# Reshaping a nanobody against an imine deaminase

The target is a reactive intermediate/imine deaminase from a Candidatus Saccharibacteria bacterium: MTTQTFGPYSPIRQAGNTYYISGQVGVDPETKQAPADIASQTKQVMRNMQTVLAEAGLQLSDVVKVGIMLRDMADFTIVNETYQTYFEPPRPARSTVAVRELPRVGGENPILVEIEAIAHKSDAGGAQ

The starting binder is a nanobody: EVQLVESGGGLVQAGGSLRLSCVASGIAISEAFLAWYRQPPGNERDWVATIIDDNTAIADSVKGRFTVSRDNAKNTLYLQMNSLEPEDTATYYCWDLSRKIWGQGTLVTVSS

In silico complex, binder last:
Amino acid sequence: MTTQTFGPYSPIRQAGNTYYISGQVGVDPETKQAPADIASQTKQVMRNMQTVLAEAGLQLSDVVKVGIMLRDMADFTIVNETYQTYFEPPRPARSTVAVRELPRVGGENPILVEIEAIAHKSDAGGAQ
Amino acid sequence: EVQLVESGGGLVQAGGSLRLSCVASGIAISEAFLAWYRQPPGNERDWVATIIDDNTAIADSVKGRFTVSRDNAKNTLYLQMNSLEPEDTATYYCWDLSRKIWGQGTLVTVSS
């Protein structure tokens, strides 16, 4: 598997049973473009997150904390509508902020959302 | 031009079932980001269910009674409503999250 990055960092780092997933942006790894709208970018972020997790043998259900960075807080509701389809309760703990800018890596479209995560895997393989 | 057209509403007794349809034109529903909302009389629109690809989310108030699905061949989003209660009386709307487009709505009335 090839995991996309846009600079000098790891997509995922393990420390004990805890995994730190770098901020994912809504860039399609095949086209190298981000879609124009916030809902499509959020979907692509979640797909990219799943790819990174899978390389470490993890699933979204292993995620315990999420940080969301938005270009504009006006997108909060649509991001939530999209995001909520990816997590069954209990959902990860979460913070959400608006930021001045996000990385200019979306090709023709600006990056509107970035999501980072922390995952945890039990030693005994217990489900969360 | 993208359009969403709901149908299947009507009068039903409590405990009954209905299936609502939302037919899309101008887009492929397989690529759309779709949700159901409802507006009870005299109230604001409330979220009911969302489907994106094969992922779904259902509002707590209807979880276990309502399911959302789609048929890509018919370009149609569905809301299956079981064990209907008078509180489910509302106009039900189809919503495209990415294009920010509403359908016209279909009225569901649940009698006691």

The site is mostly helical, with one target stretch carrying Ala39, Ser40 and Lys43 and another running from Ile78 to Tyr86. The binder meets it with all three CDR loops and framework residues Tyr37 and Trp47. Numbering is sequential along each chain, not by an antibody scheme. All structures and binding effects here are model predictions, so experiments might tell a different story.

Each candidate is built on the running best, initially the starting binder, and compared with it. Swaps are always in the binder.

## 1. Positions 52 and 53

In CDR2, Ile52 rests against target Thr82 and Thr85, while Asp53 forms a salt bridge with target Lys43. What happens with threonine in place of Ile52 and glutamate in place of Asp53?

Predicted affinity decreases sharply, and no reliable complex emerges. Threonine offers less nonpolar surface and glutamate moves the charge outward, so either could be responsible.

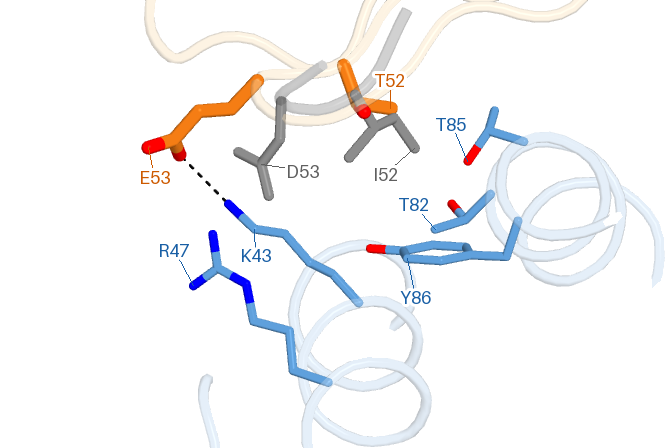
Thr52 and Glu53 near target Lys43, Thr82 and Thr85, with old side chains gray, new ones orange and target residues blue. Here and below, any dashes link polar atoms that lie close in one sampled model; the text follows the consensus of the predictions, so the two can differ.

## 2. Position 53

What about tyrosine in place of Asp53, the partner of target Lys43?

Predicted binding is far weaker, with no trustworthy placement of the binder. Tyrosine cannot make the salt bridge, and its bulk may add to the cost.

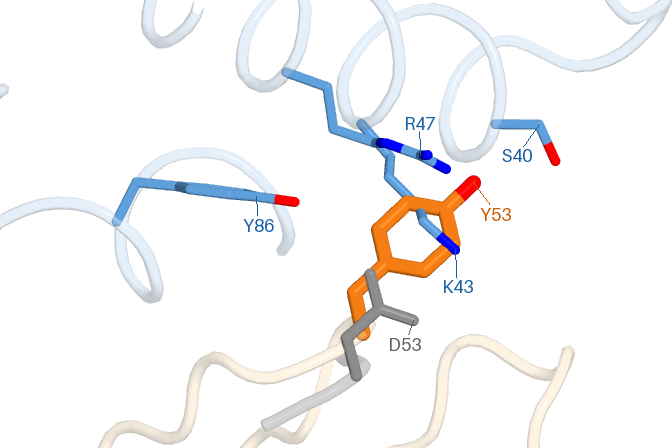
Tyrosine in place of Asp53, overlaid on the earlier pose near target Lys43 and Arg47.

## 3. Positions 50 and 55

Thr50 touches target Thr85, and Asn55 touches target Thr85 and Tyr86. How does CDR2 fare with tyrosine in place of Thr50 and serine in place of Asn55?

There is a large decrease in predicted affinity, and the docking becomes uncertain. The ring may crowd the helix, or serine may fall short of it.

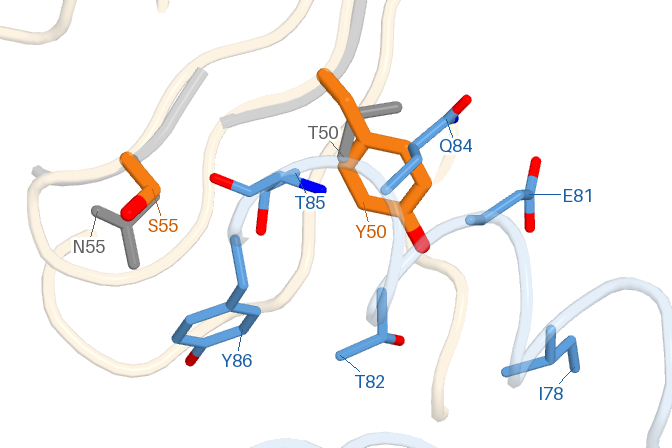
Tyr50 and Ser55 overlaid on the earlier pose near target Glu81, Thr85 and Tyr86.

## 4. Position 97

Leu97 in CDR3 lies against target Glu81. What does histidine in place of Leu97 do?

Predicted binding becomes much weaker, and the model cannot settle on a complex. Histidine can donate a hydrogen bond, but its short, rigid side chain may not present it usefully.

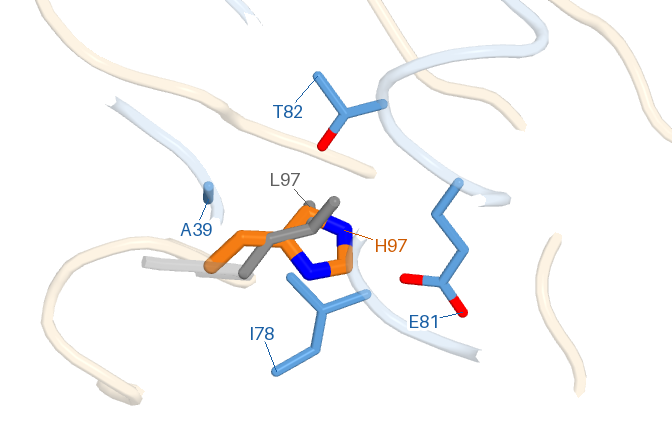
Histidine in place of Leu97, near target Ile78 and Glu81.

## 5. Position 98

Ser98 in CDR3 only grazes target Asp37, Ala39 and Ser40. Does threonine in place of Ser98 matter?

Predicted affinity is essentially unchanged, and the running best stays. Thr98 sits against target Asp37, so the extra methyl group seems to fit without adding much.

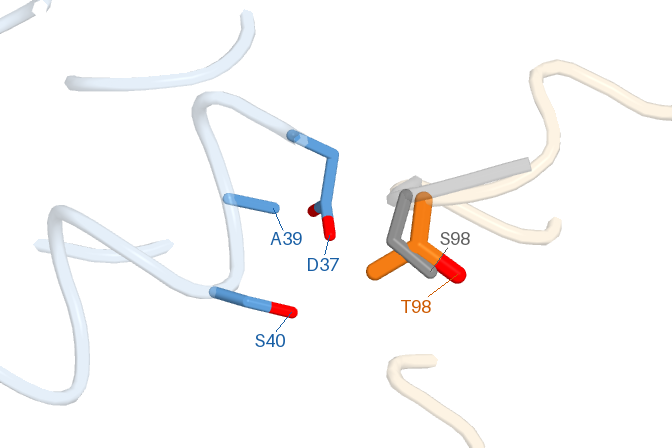
Threonine in place of Ser98, near target Asp37, Ala39 and Ser40.

## 6. Positions 33 and 55

Phe33 in CDR1 covers target Ala39, Ser40 and Lys43, and Asn55 meets target Thr85 and Tyr86. What follows from tyrosine in place of Phe33 and aspartate in place of Asn55?

Predicted affinity decreases steeply, leaving no dependable binding geometry. Burying either the new hydroxyl or the new charge could be costly.

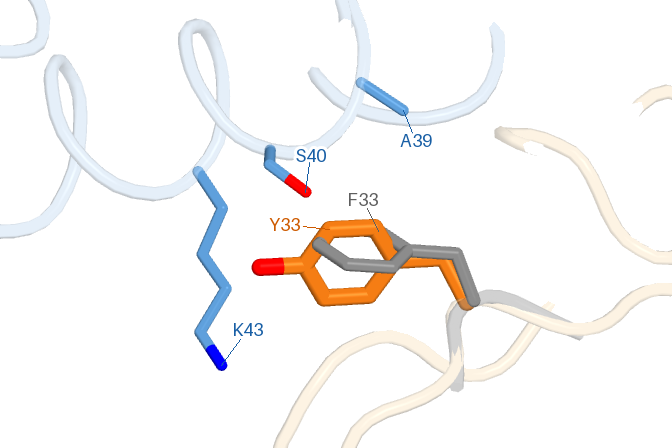
Tyrosine in place of Phe33, overlaid on the earlier pose near target Ala39, Ser40 and Lys43.

## 7. Positions 53 and 98

Asp53 pairs with target Lys43, while Ser98 skims target Asp37, Ala39 and Ser40. How about tryptophan in place of Asp53 and asparagine in place of Ser98?

Predicted binding is far weaker, and the arrangement is unresolved. Candidate 2 makes the missing aspartate the likelier cause, though asparagine is not tested alone.

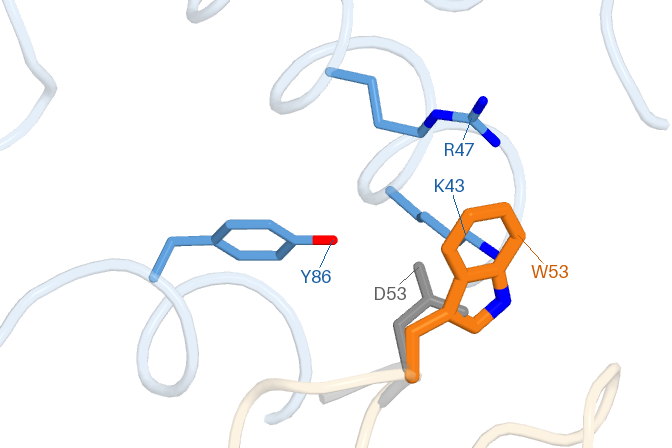
Tryptophan in place of Asp53, overlaid on the earlier pose near target Lys43 and Arg47.

## 8. Position 97

With phenylalanine in place of Leu97, how does the binder take to target Glu81?

A large decrease in predicted affinity follows, with no credible complex. The ring may give up leucine's fit while offering the carboxylate no hydrogen bond in return.

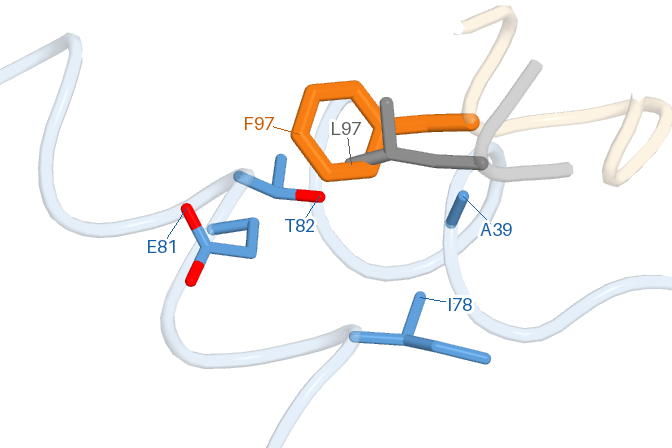
Phenylalanine in place of Leu97, near target Ile78 and Glu81.

## 9. Position 55

Asn55 lies against target Thr85 and Tyr86. What comes of arginine in place of Asn55?

Predicted binding is stronger, and this candidate becomes the running best. Arg55 touches the same residues, so the contacts alone do not explain the gain. Its long chain may cover them more fully.

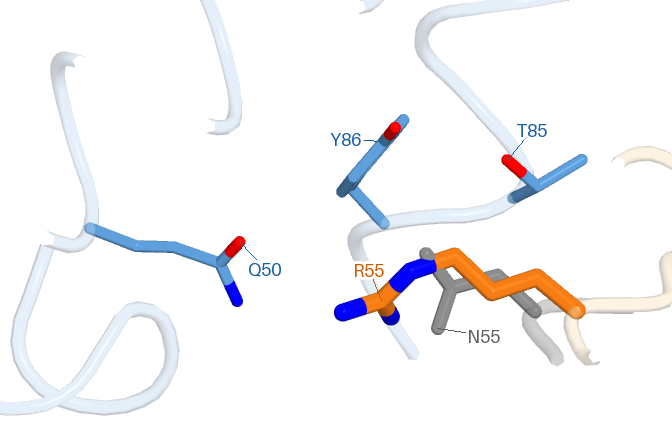
Arginine in place of Asn55, near target Gln50, Thr85 and Tyr86.

## 10. Positions 52 and 57

Ile52 now touches target Thr82, and Ala57 sits against target Gln84 and Thr85. What if we put glutamine in place of Ile52 and serine in place of Ala57?

Predicted affinity decreases greatly, and the binder's position is uncertain. Both swaps put polar groups where nonpolar ones meet the helix, which may make shedding water harder.

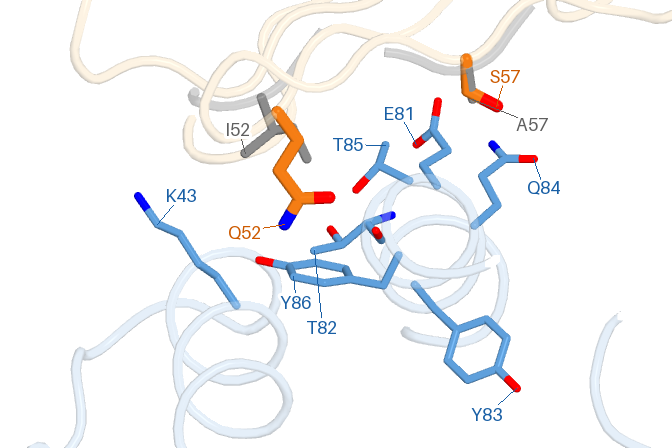
Gln52 and Ser57 overlaid on the earlier pose near target Thr82, Gln84 and Thr85.

## 11. Position 52

How does tyrosine in place of Ile52, next to target Thr82, work out?

Predicted binding is much weaker, without a convincing complex. The space beside the helix is probably too tight for the ring.

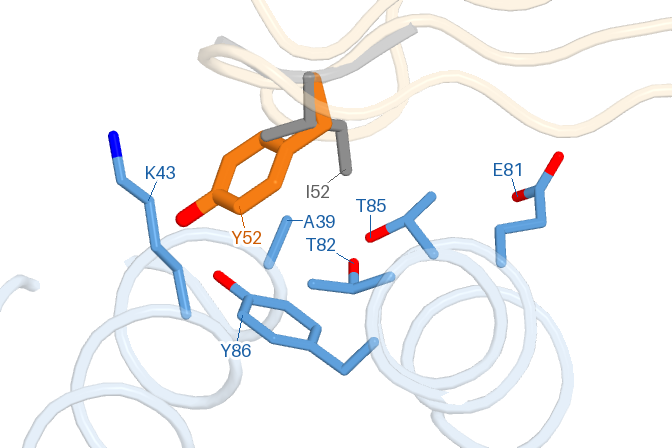
Tyrosine in place of Ile52, overlaid on the earlier pose near target Lys43, Thr82 and Thr85.

## 12. Position 98

Ser98 brushes target Asp37 and Ala39. What is the effect of glycine in place of Ser98?

Predicted affinity decreases. Gly98 keeps the same faint contacts, so they give no explanation, although glycine may loosen the loop.

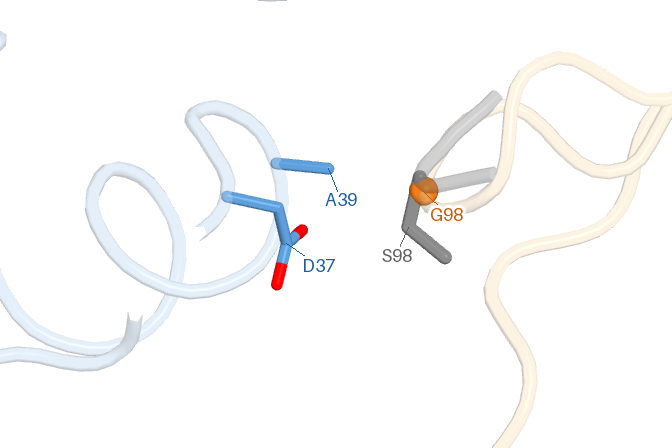
Glycine in place of Ser98, near target Asp37 and Ala39.

## 13. Positions 55 and 95

Arg55 meets target Thr85 and Tyr86, and Trp95 in CDR3 hydrogen-bonds to target Glu81. What happens with asparagine in place of Arg55 and methionine in place of Trp95?

Predicted binding is far weaker, and no placement is reliable. The starting binder docks with Asn55, so suspicion falls mainly on methionine, which lacks both the indole's shape and its hydrogen-bond donor.

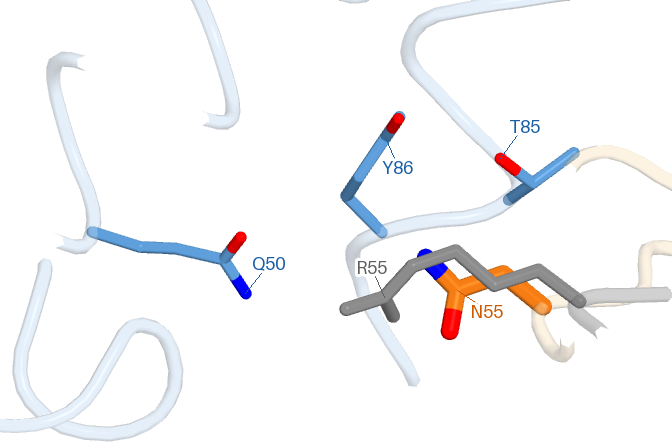
Asparagine in place of Arg55, near target Thr85 and Tyr86.

## 14. Positions 50 and 97

Thr50 adjoins target Thr85, and Leu97 adjoins target Glu81. Where do valine in place of Thr50 and proline in place of Leu97 take us?

Predicted affinity decreases heavily, with the complex left in doubt. Valine removes a hydroxyl and proline may distort CDR3, but their effects cannot be separated.

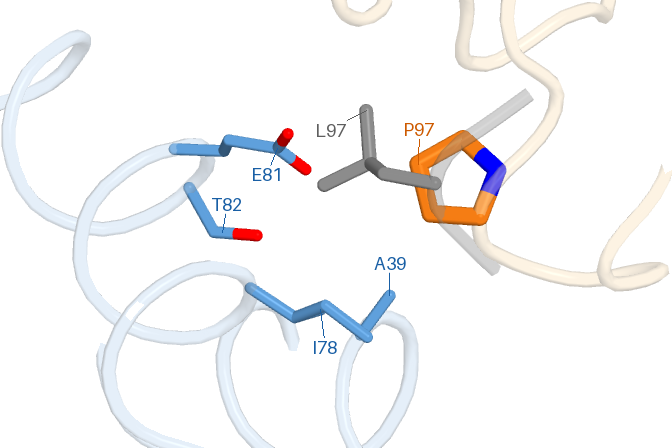
Proline in place of Leu97, near target Ile78 and Glu81.

## 15. Position 57

Ala57 nestles against target Gln84 and Thr85. What changes with threonine in place of Ala57?

Predicted binding is weaker. Thr57 keeps target Gln84 but loses Thr85, which binder Ile52 picks up. The branched side chain seems to shift how CDR2 sits.

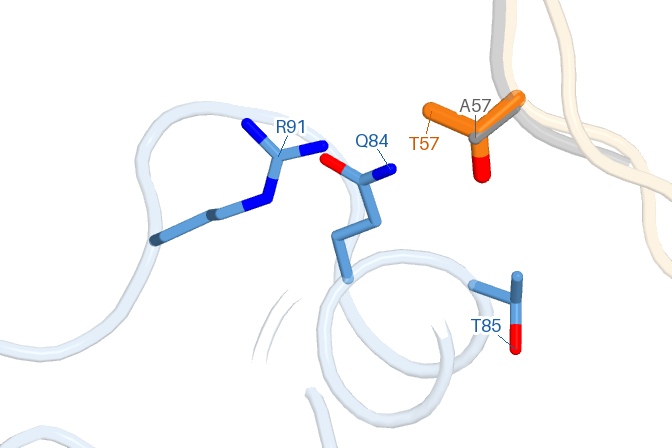
Threonine in place of Ala57, near target Gln84 and Thr85.

## 16. Positions 97 and 98

Leu97 touches target Glu81, and Ser98 just reaches target Asp37 and Ala39. How does CDR3 do with tyrosine in place of Leu97 and glutamine in place of Ser98?

Predicted affinity increases, and both swaps enter the running best. Tyr97 lies against target Ile78 and Glu81 and hydrogen-bonds to the latter. Gln98 contacts target Asp37 and hydrogen-bonds to Ser40. Binder Trp47 also gains contact with target Glu81, while binder Trp95 loses its hydrogen bond there.

Tyrosine's hydroxyl may supply what phenylalanine lacks and histidine cannot reach, but the credit belongs to the pair.

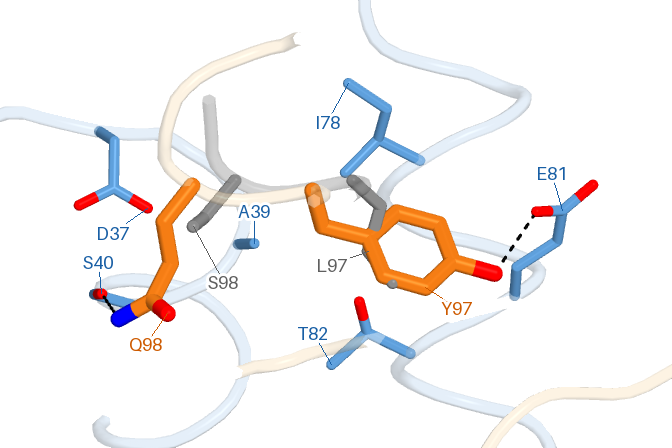
Tyr97 and Gln98 near target Asp37, Ser40, Ile78 and Glu81.

## 17. Positions 33 and 52

Phe33 spans target Ala39, Ser40 and Lys43, and Ile52 touches target Thr82. What do isoleucine in place of Phe33 and valine in place of Ile52 bring?

Predicted binding is stronger, making this the running best. Ile33 keeps target Ala39 and Lys43, while Val52 reaches target Lys43, Thr82 and Thr85. Binder Thr50 now touches target Glu81, and binder Asp53 adds a salt bridge to target Arg47.

Together, the smaller side chains probably let the surfaces settle closer. One possible cost is that binder Lys63 approaches the like-charged target Arg91.

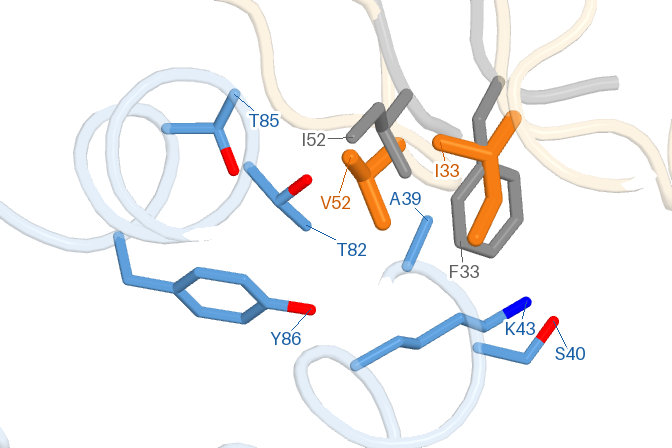
Ile33 and Val52 near target Ala39, Lys43, Thr82 and Thr85.

## 18. Positions 52 and 55

Val52 meets target Lys43, Thr82 and Thr85, and Arg55 meets target Thr85 and Tyr86. What about tyrosine in place of each?

Predicted affinity decreases sharply, and the docking is unreliable. As in candidate 11, a ring at position 52 may be enough to explain this, so we learn little about Tyr55.

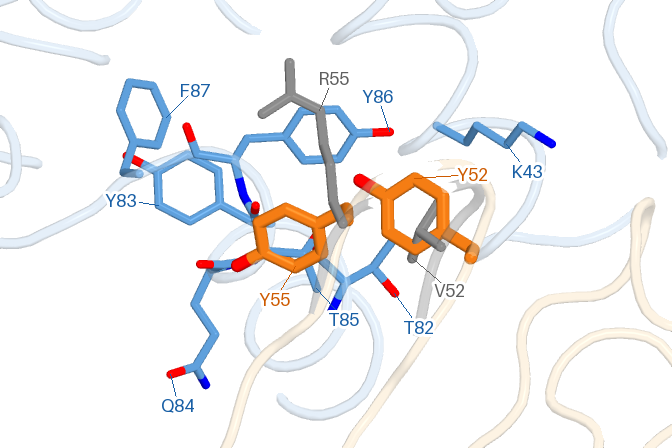
Tyr52 and Tyr55 overlaid on the earlier pose near target Thr82, Thr85 and Tyr86.

## 19. Positions 97 and 98

Tyr97 now touches target Ala39, Ile78 and Glu81, hydrogen-bonding to Glu81. Gln98 touches target Asp37 and hydrogen-bonds to Ser40. What happens with leucine in place of Tyr97 and serine in place of Gln98?

Predicted binding is weaker. Leu97 retains only contact with target Glu81. Ser98 hydrogen-bonds to target Asp37 and Ser40, binder Tyr37 and Thr50 engage target Glu81 further, and binder Lys63 leaves target Arg91. These gains apparently cannot replace the reach of the tyrosine and glutamine pair.

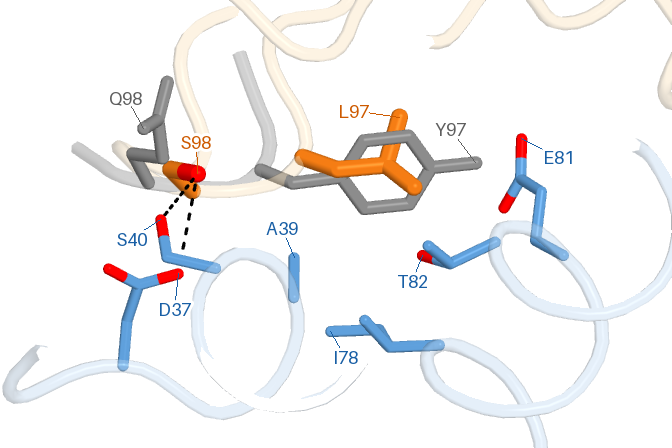
Leu97 and Ser98 near target Asp37, Ser40, Ile78 and Glu81.

## What this target wants

The best design overall is candidate 17: EVQLVESGGGLVQAGGSLRLSCVASGIAISEAILAWYRQPPGNERDWVATIVDDRTAIADSVKGRFTVSRDNAKNTLYLQMNSLEPEDTATYYCWDYQRKIWGQGTLVTVSS

It carries Ile33, Val52, Arg55, Tyr97 and Gln98. Its predicted binding is far stronger than the starting binder's, with a confidently modelled interface.

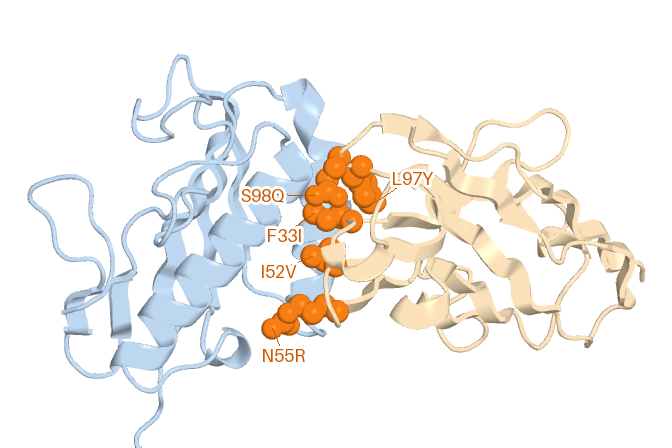
The final complex, with the target pale blue, the binder pale orange and changed side chains as orange spheres.

The predictions favor compact nonpolar side chains against the helices: binder Ile33 at target Ala39 and Lys43, Val52 at target Lys43, Thr82 and Thr85, and Ala57 at target Gln84 and Thr85. They favor aspartate at binder position 53, facing target Lys43 and Arg47, and a long arginine at 55, along target Thr85 and Tyr86.

Target Glu81 is a hub, with hydrogen bonds from binder Tyr37 and Tyr97 and contact from binder Trp47 and Thr50. Tyr97 is favored together with Gln98, which reaches target Asp37 and Ser40. Binder Trp95 seems worth keeping even without its hydrogen bond.

The predictions argue against tyrosine at binder positions 52 and 53, threonine at 57, histidine or phenylalanine at 97, and glycine at 98. Polar swaps at 52 also look risky, though they appear only alongside other changes.